Interviewer: Which surface of the target does the binder cover?

Designer: A mostly helical patch toward the C-terminus of a bacteriocin-protection (YdeI or OmpD-associated) protein from Pricia antarctica, where glutamates lie among nonpolar side chains. All structures and outcomes here are computed predictions, not measurements.

Interviewer: The target sequence is MIFKVRPGRYTVPNFGHLDTRNEVSDERYLELYENPAFPWIEPTDQKNTLAFLKKQKMSVKRISNLILKAKSPEEIEMLMKLNDSRTLKNLAETRLAAFM

The starting nanobody, numbered sequentially, is QVQLQESGGGLVQAGGSLRLSCAASGTIANINRVGWYRQAPGKQREWVAGINKGGSTGYADFVKGRFTISRDNAKNTVFLQMNSLKPEDTAVYYCNRLGLESLLKKHPWGKGTQVTVSS

Co-folded model of the target and the binder:
Amino acid sequence: MIFKVRPGRYTVPNFGHLDTRNEVSDERYLELYENPAFPWIEPTDQKNTLAFLKKQKMSVKRISNLILKAKSPEEIEMLMKLNDSRTLKNLAETRLAAFM
Amino acid sequence: QVQLQESGGGLVQAGGSLRLSCAASGTIANINRVGWYRQAPGKQREWVAGINKGGSTGYADFVKGRFTISRDNAKNTVFLQMNSLKPEDTAVYYCNRLGLESLLKKHPWGKGTQVTVSS
């Protein structure tokens, strides 16, 4: 399991229905992780989640959106390991400041 | 490089309180942002709280309301007051600069201070 989702039943904009009792593919979880309207998802293990995200070869834009949504400094650290562009570094510093 | 030293850990019963200290070595550090983190055995290090030079603070959801971070410039120290402690708060607690450089290992972590909460 690479993502942890808060237990429940959801109707998610631009995704559809989710019932956490059902098995969900990693690709469907990635859609949820990238969905700004769905905050109840987080990496289960940064190492495993990072390895999965590296295989996706995510663009700077997609990584930027995840940094904007991130809920902890550790999540931002993980995302910065995907790409170290100046754009992402500037965004990450702005987001880290918001945790204070 | 200025080092941050953690202290104040110990053994406490559930419901008890501890105050952790994060002291800079040498002169008062010009560190803007300081964070407290914790790591339980077999788990990843996780952010607990942060404070900046201006006194603005932030907390992880799991500790909000029970812990208070504060900064005493005269003592060159950042504190974490931990109240209503639970067994799940048992961990080694670390302080470090809160920012991208610290997260990406440019500022090494200290030895930490052990907090053990018995039920």

How do they meet?

Designer: The binder's Arg33 forms a salt bridge with target Glu93, and its Ser56 hydrogen-bonds to the backbone of target Met100. Its CDR3 leucines and framework Trp47 cover nonpolar target residues, including Pro73, Leu96 and Phe99.

Interviewer: What do the binder mutations Gly50Ile and Leu103Arg do?

Designer: Predicted binding is reduced, and no reliable pose emerges. In CDR2, Gly50 grazes target Met100, while CDR3's Leu103 rests on target Pro73, Glu77 and Leu96. Added bulk or a charge on that partly nonpolar surface could be responsible.

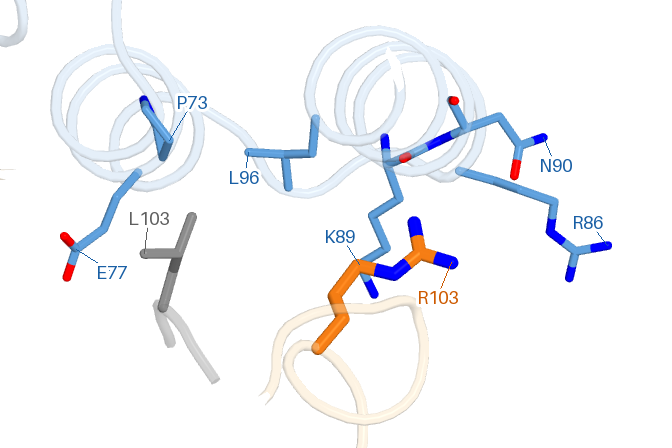
Leu103Arg overlaid on the parent pose near target Pro73, Glu77 and Leu96, with the old side chain gray, the new orange and the target blue. Here and below, any dashes link polar atoms that lie close in one sampled model; a bond that most other predictions lack is treated as absent in the text.

Interviewer: And Arg33Met with Ser56Thr?

Designer: This variant is less likely to bind, by the model, and its placement is uncertain. Methionine cannot keep the CDR1 salt bridge to target Glu93, a plausible cause, although threonine also changes the residue bonded to target Met100.

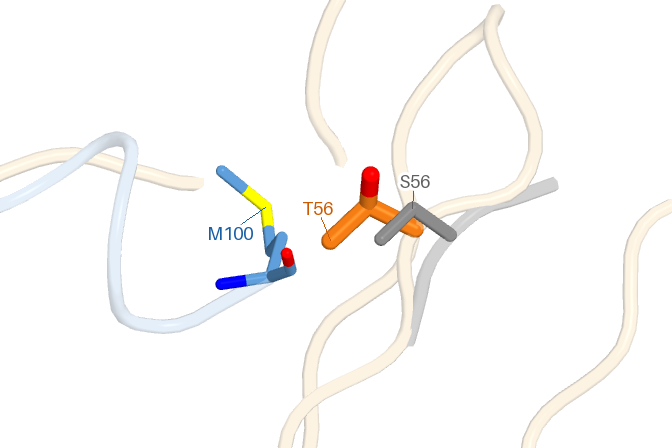
Ser56Thr overlaid on the parent pose beside target Met100.

Interviewer: What about Thr57Asp and Leu104Lys?

Designer: A predicted loss, without a dependable pose. Thr57 only brushes target Phe99 and Met100, and Leu104 target Glu77, so the contacts explain little.

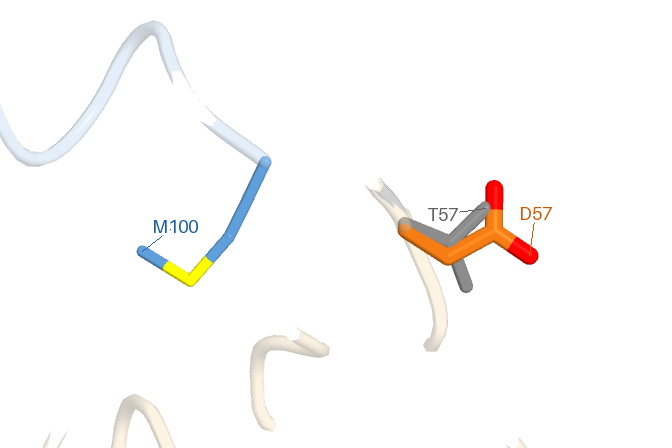
Thr57Asp overlaid on the parent pose near target Met100.

Interviewer: How do Lys53Asn and Gly99Asp fare?

Designer: Predicted binding is greatly improved, and this becomes the parent sequence. The contacts don't say why. Position 53 in CDR2 has no lasting contact either way, aspartate skims target Glu93 and Leu96 as glycine did, and the binder's Tyr37 loses its packing on target Glu74. Replacing glycine might stiffen CDR3, but neither mutation can be credited alone.

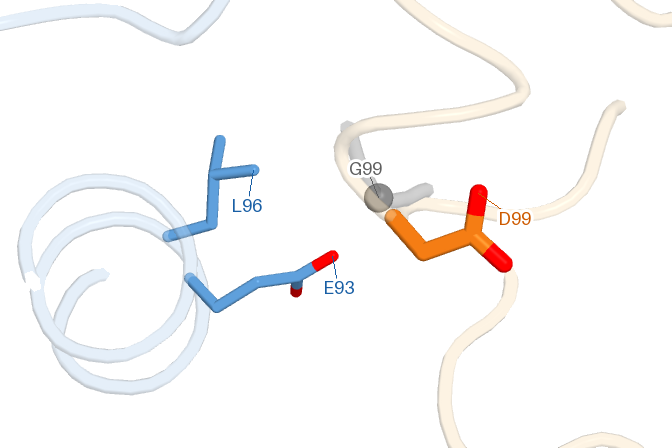
Gly99Asp beside target Glu93 and Leu96.

Interviewer: What follows from Asn52Met and Asp99Asn?

Designer: They are predicted to diminish binding. Methionine settles against target Met100, which Asn52 hardly reached, while Asn99 stays as marginal as the aspartate. Extra packing does not guarantee a better design.

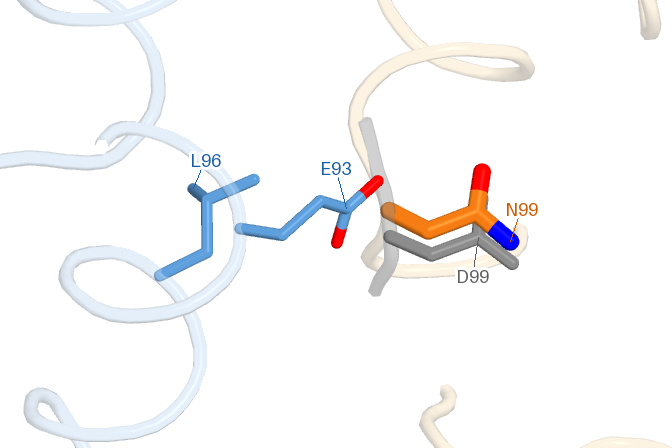
Asp99Asn beside target Glu93 and Leu96.

Interviewer: And Ser56Gly with Lys105Tyr?

Designer: Predicted binding is reduced. Glycine gives up the hydrogen bond to target Met100 and scarcely meets it, and the binder's Leu100 slips off target Met80. Position 105 stays out of steady contact, so I suspect the thinner contact at 56.

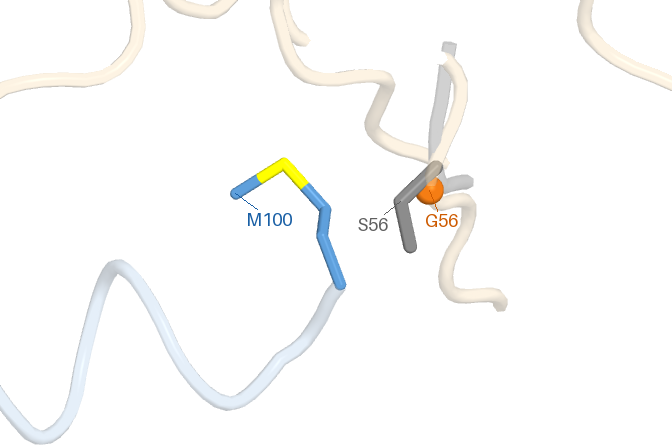
Ser56Gly beside target Met100.

Interviewer: Suppose we take Leu98Val and Asp99Gln?

Designer: The predicted loss is large, with no convincing pose. Leu98 lies against target Pro73, Leu96 and Met100, which the shorter valine may fail to span. Asp99 has little contact, but its replacement could also matter.

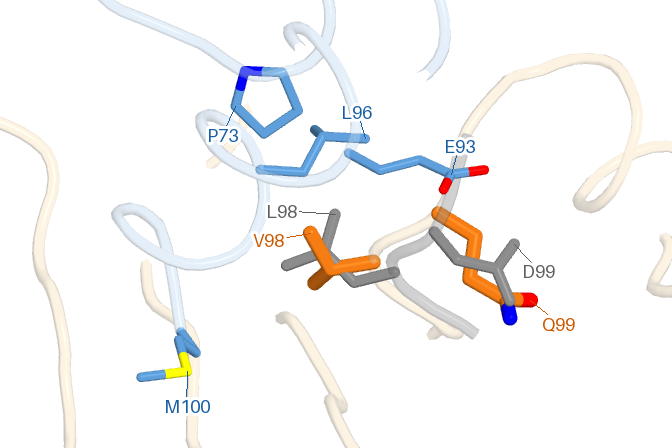
Leu98Val and Asp99Gln near target Pro73, Glu93, Leu96 and Met100.

Interviewer: What about Asn32Asp and Ser102Ala?

Designer: They are predicted to boost binding, and both join the parent sequence. Neither position, in CDR1 and CDR3 respectively, holds a steady target contact before or after, so any effect is presumably indirect.

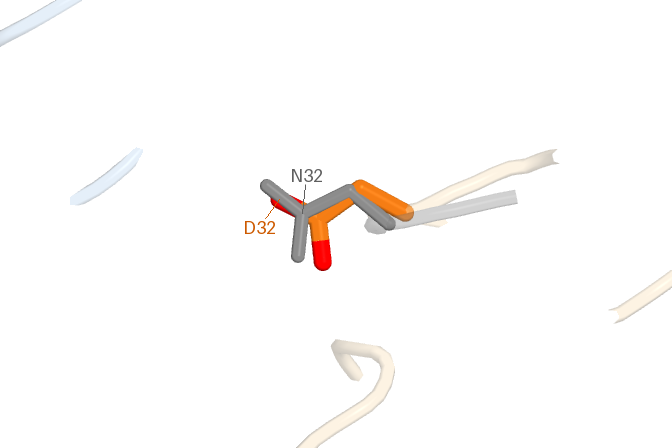
Asn32Asp, with no target residue close enough to draw.

Interviewer: And Gly58Glu with Asp99Gly?

Designer: Predicted binding is sharply reduced, and the pose becomes unreliable. Asp99 now sits near target Glu93, a like charge, yet removing it brings no rescue. Gly58 borders target Phe99 and Met100, where glutamate may not fit.

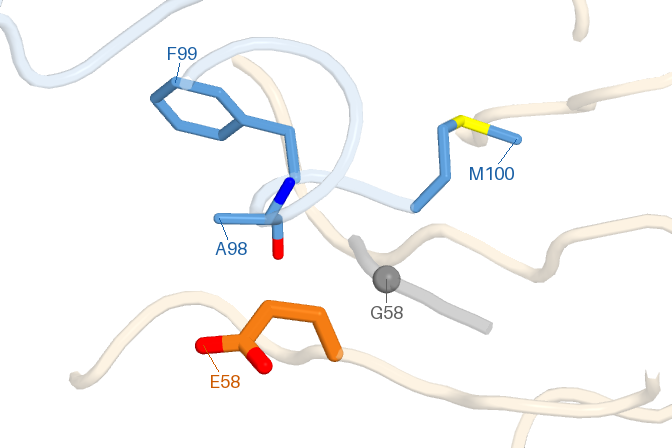
Gly58Glu near target Ala98, Phe99 and Met100.

Interviewer: How about Gly58Asn and Glu101Lys?

Designer: The model finds this variant far less likely to bind and cannot place it confidently. Lysine might seem suited to target Glu93, but Glu101 hardly reaches that residue. Crowding at 58 is again a possibility.

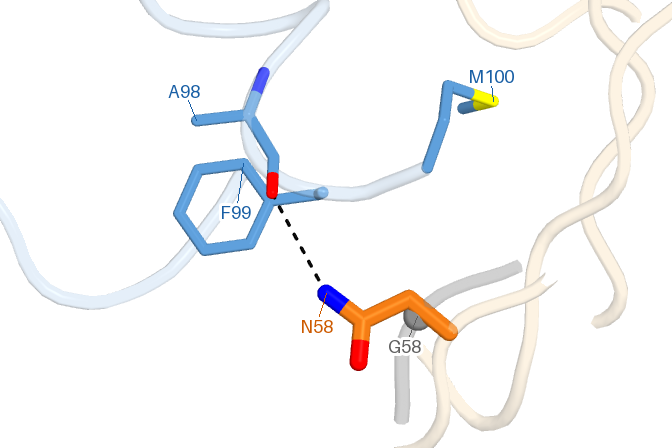
Gly58Asn near target Ala98, Phe99 and Met100.

Interviewer: What happens with Leu98Ile and Leu100Ile?

Designer: There is a predicted loss. Ile98 keeps target Leu96 and Met100 but loses Pro73. Ile100 retains the backbone hydrogen bond to target Glu93, but trades Met80 and Lys89 for Leu96. The greasiness is the same, so leucine's shape probably matters.

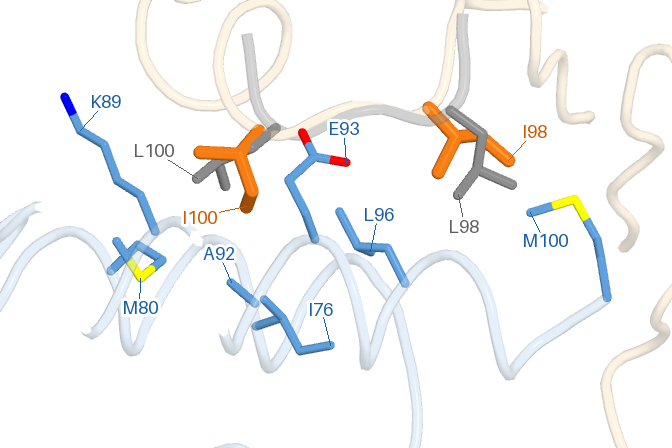
Leu100Ile and Leu98Ile near target Met80, Lys89, Glu93, Leu96 and Met100.

Interviewer: And Leu98Ile paired with Asp99Gly?

Designer: Predicted binding is heavily reduced, leaving no trustworthy pose. Leu98's packing is altered and the charge near target Glu93 is gone. Ile98 still allowed a pose alongside Ile100, which casts suspicion on glycine, perhaps through a looser loop.

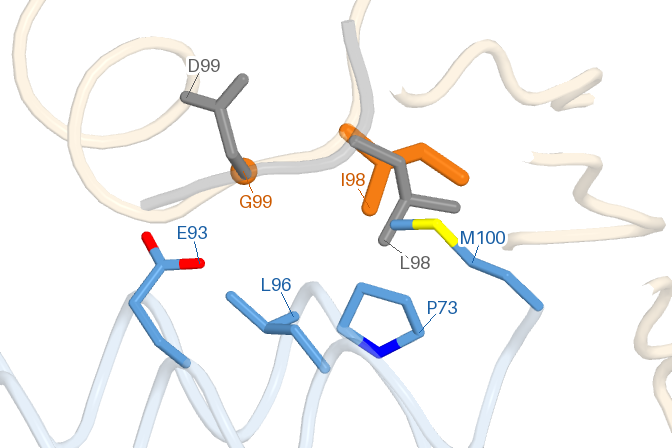
Leu98Ile and Asp99Gly near target Pro73, Glu93, Leu96 and Met100.

Interviewer: What do Ile51Gly and Leu103Val do?

Designer: They bring a large predicted loss. Position 103 moves from target Leu96 to Glu77, while 51 stays peripheral. The binder's Asn52 gains packing on target Met100, but its Leu98 leaves target Leu96, its Arg33 leaves target Ala97 and its Ser56 loses the hydrogen bond. Its Lys106 also nears target Lys81, a like charge. The whole fit seems disturbed.

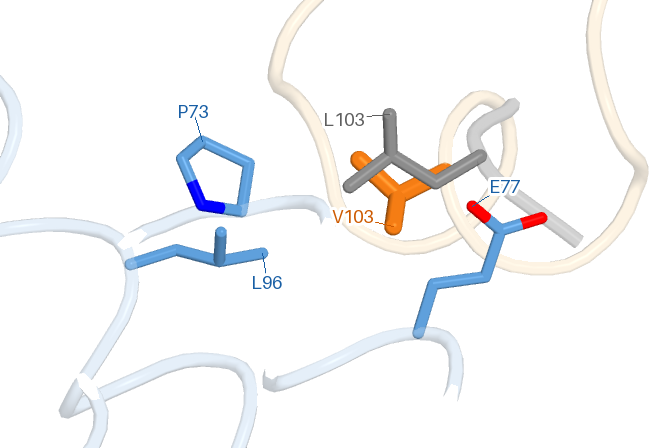
Leu103Val near target Pro73, Glu77 and Leu96.

Interviewer: And Asn30Ser with Ser56Asn?

Designer: Predicted binding is essentially unchanged, so the parent sequence stays. Position 30 has no steady contact, and Asn56 packs against target Met100 in place of the hydrogen bond. That bond appears replaceable if contact remains.

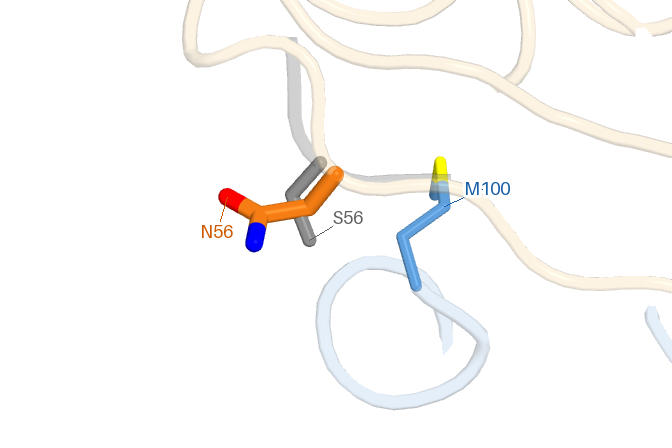
Ser56Asn beside target Met100.

Interviewer: What about Gly58Asn together with Asp99Gly?

Designer: The pair is predicted to diminish binding greatly, with no settled pose. It adds bulk beside target Phe99 and Met100 and removes the aspartate near target Glu93. Both mutations appeared in earlier large losses, so blame cannot be divided.

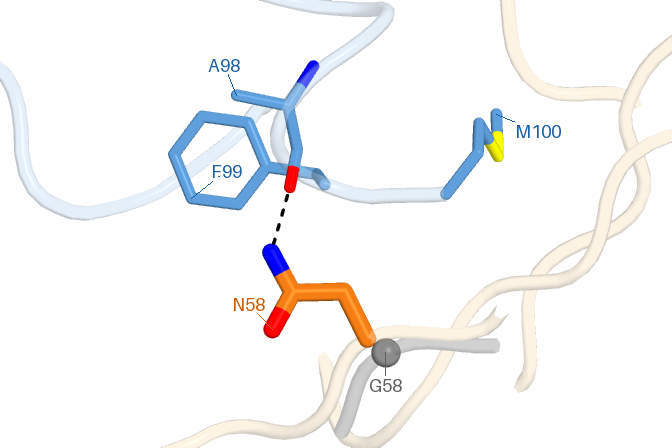
Gly58Asn beside target Ala98, Phe99 and Met100.

Interviewer: How do Gly50Thr and Asn52Phe fare?

Designer: Binding is much less likely, by the model, and the pose is unresolved. Both original residues only skim target Met100. As with isoleucine at 50 and methionine at 52, larger side chains may crowd this spot.

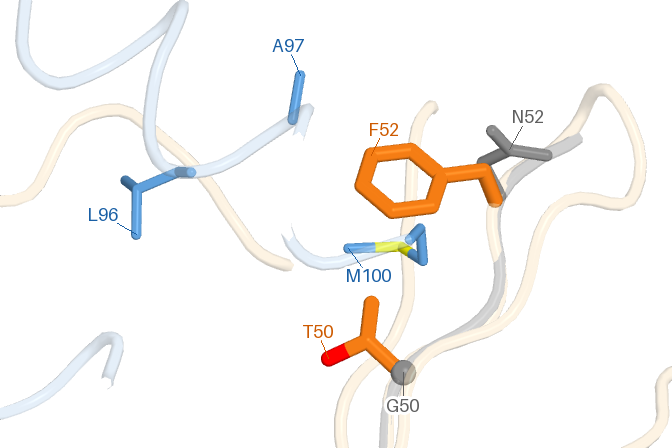
Asn52Phe and Gly50Thr overlaid on the parent pose near target Leu96, Ala97 and Met100.

Interviewer: And Gly58Arg with Leu103Phe?

Designer: A large predicted loss, in a different pose. Arg58 forms salt bridges with target Glu77 and Glu93 and lies against Met100, while Phe103 abandons target Leu96 for Asn90, Leu91 and Thr94. Those attractive contacts may simply reflect a binder that no longer fits its original position.

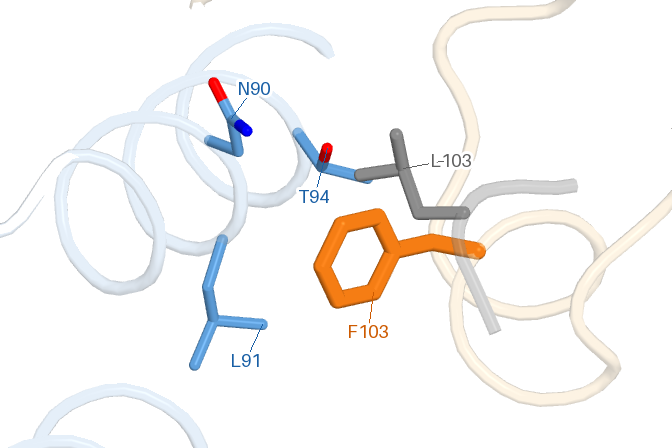
Leu103Phe near target Asn90, Leu91 and Thr94, with the old binder overlaid on the new pose.

Interviewer: What about Asn53Lys and Lys106Gly?

Designer: Predicted binding is reduced. Neither position contacts the target steadily, yet the binder's Arg33 comes off target Ala97 and its Leu98 off target Leu96. Its Asn52 gains packing on target Met100, and its Asp99 no longer crowds target Glu93. The result fits an indirect benefit from Asn53 without isolating it.

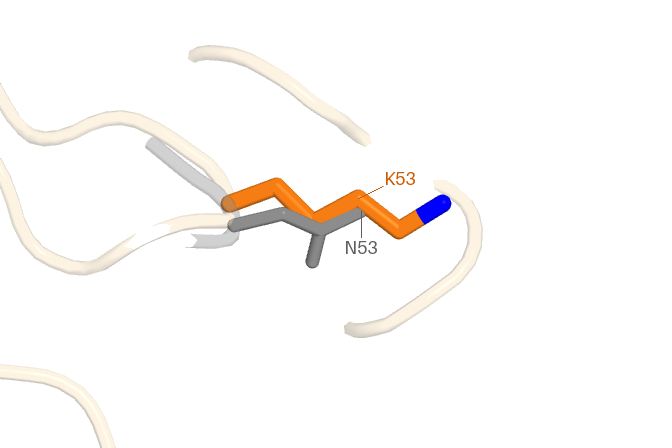
Asn53Lys, with no target residue close enough to draw.

Interviewer: Which design is best overall?

Designer: The one carrying Asn32Asp, Lys53Asn, Gly99Asp and Ser102Ala. Its predicted binding is far better than the starting design's, with moderate confidence in the interface.

Its sequence is QVQLQESGGGLVQAGGSLRLSCAASGTIANIDRVGWYRQAPGKQREWVAGINNGGSTGYADFVKGRFTISRDNAKNTVFLQMNSLKPEDTAVYYCNRLDLEALLKKHPWGKGTQVTVSS

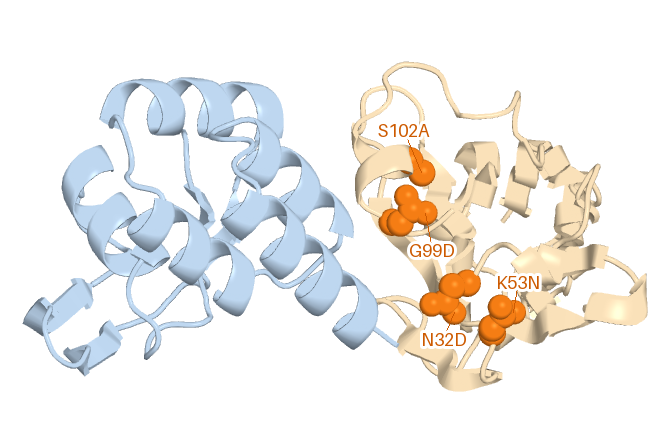
The whole final complex, with the target pale blue, the binder pale orange and side chains that differ from the start as orange spheres.

Interviewer: So what does this target want from a binder?

Designer: The predictions favor leucines at binder positions 98, 100, 103 and 104, covering target Pro73, Glu77, Met80, Ala92, Leu96 and Met100. They favor Arg33 for the salt bridge to target Glu93, and serine or asparagine at 56 against target Met100. Framework Trp47, on target Pro73 and Phe99, and Gln44, by target Asp45 and Gln46, also contribute, though neither is varied. Asp99 is favored despite the nearby like charge, as are Asp32, Asn53 and Ala102, none with a clear contact explanation.

Because the mutations come in pairs, the warnings are inferences: avoid side chains at Gly50 and Gly58, bulk at 52, loss of the charge at 33, and swapping the CDR3 leucines for beta-branched, aromatic or charged residues.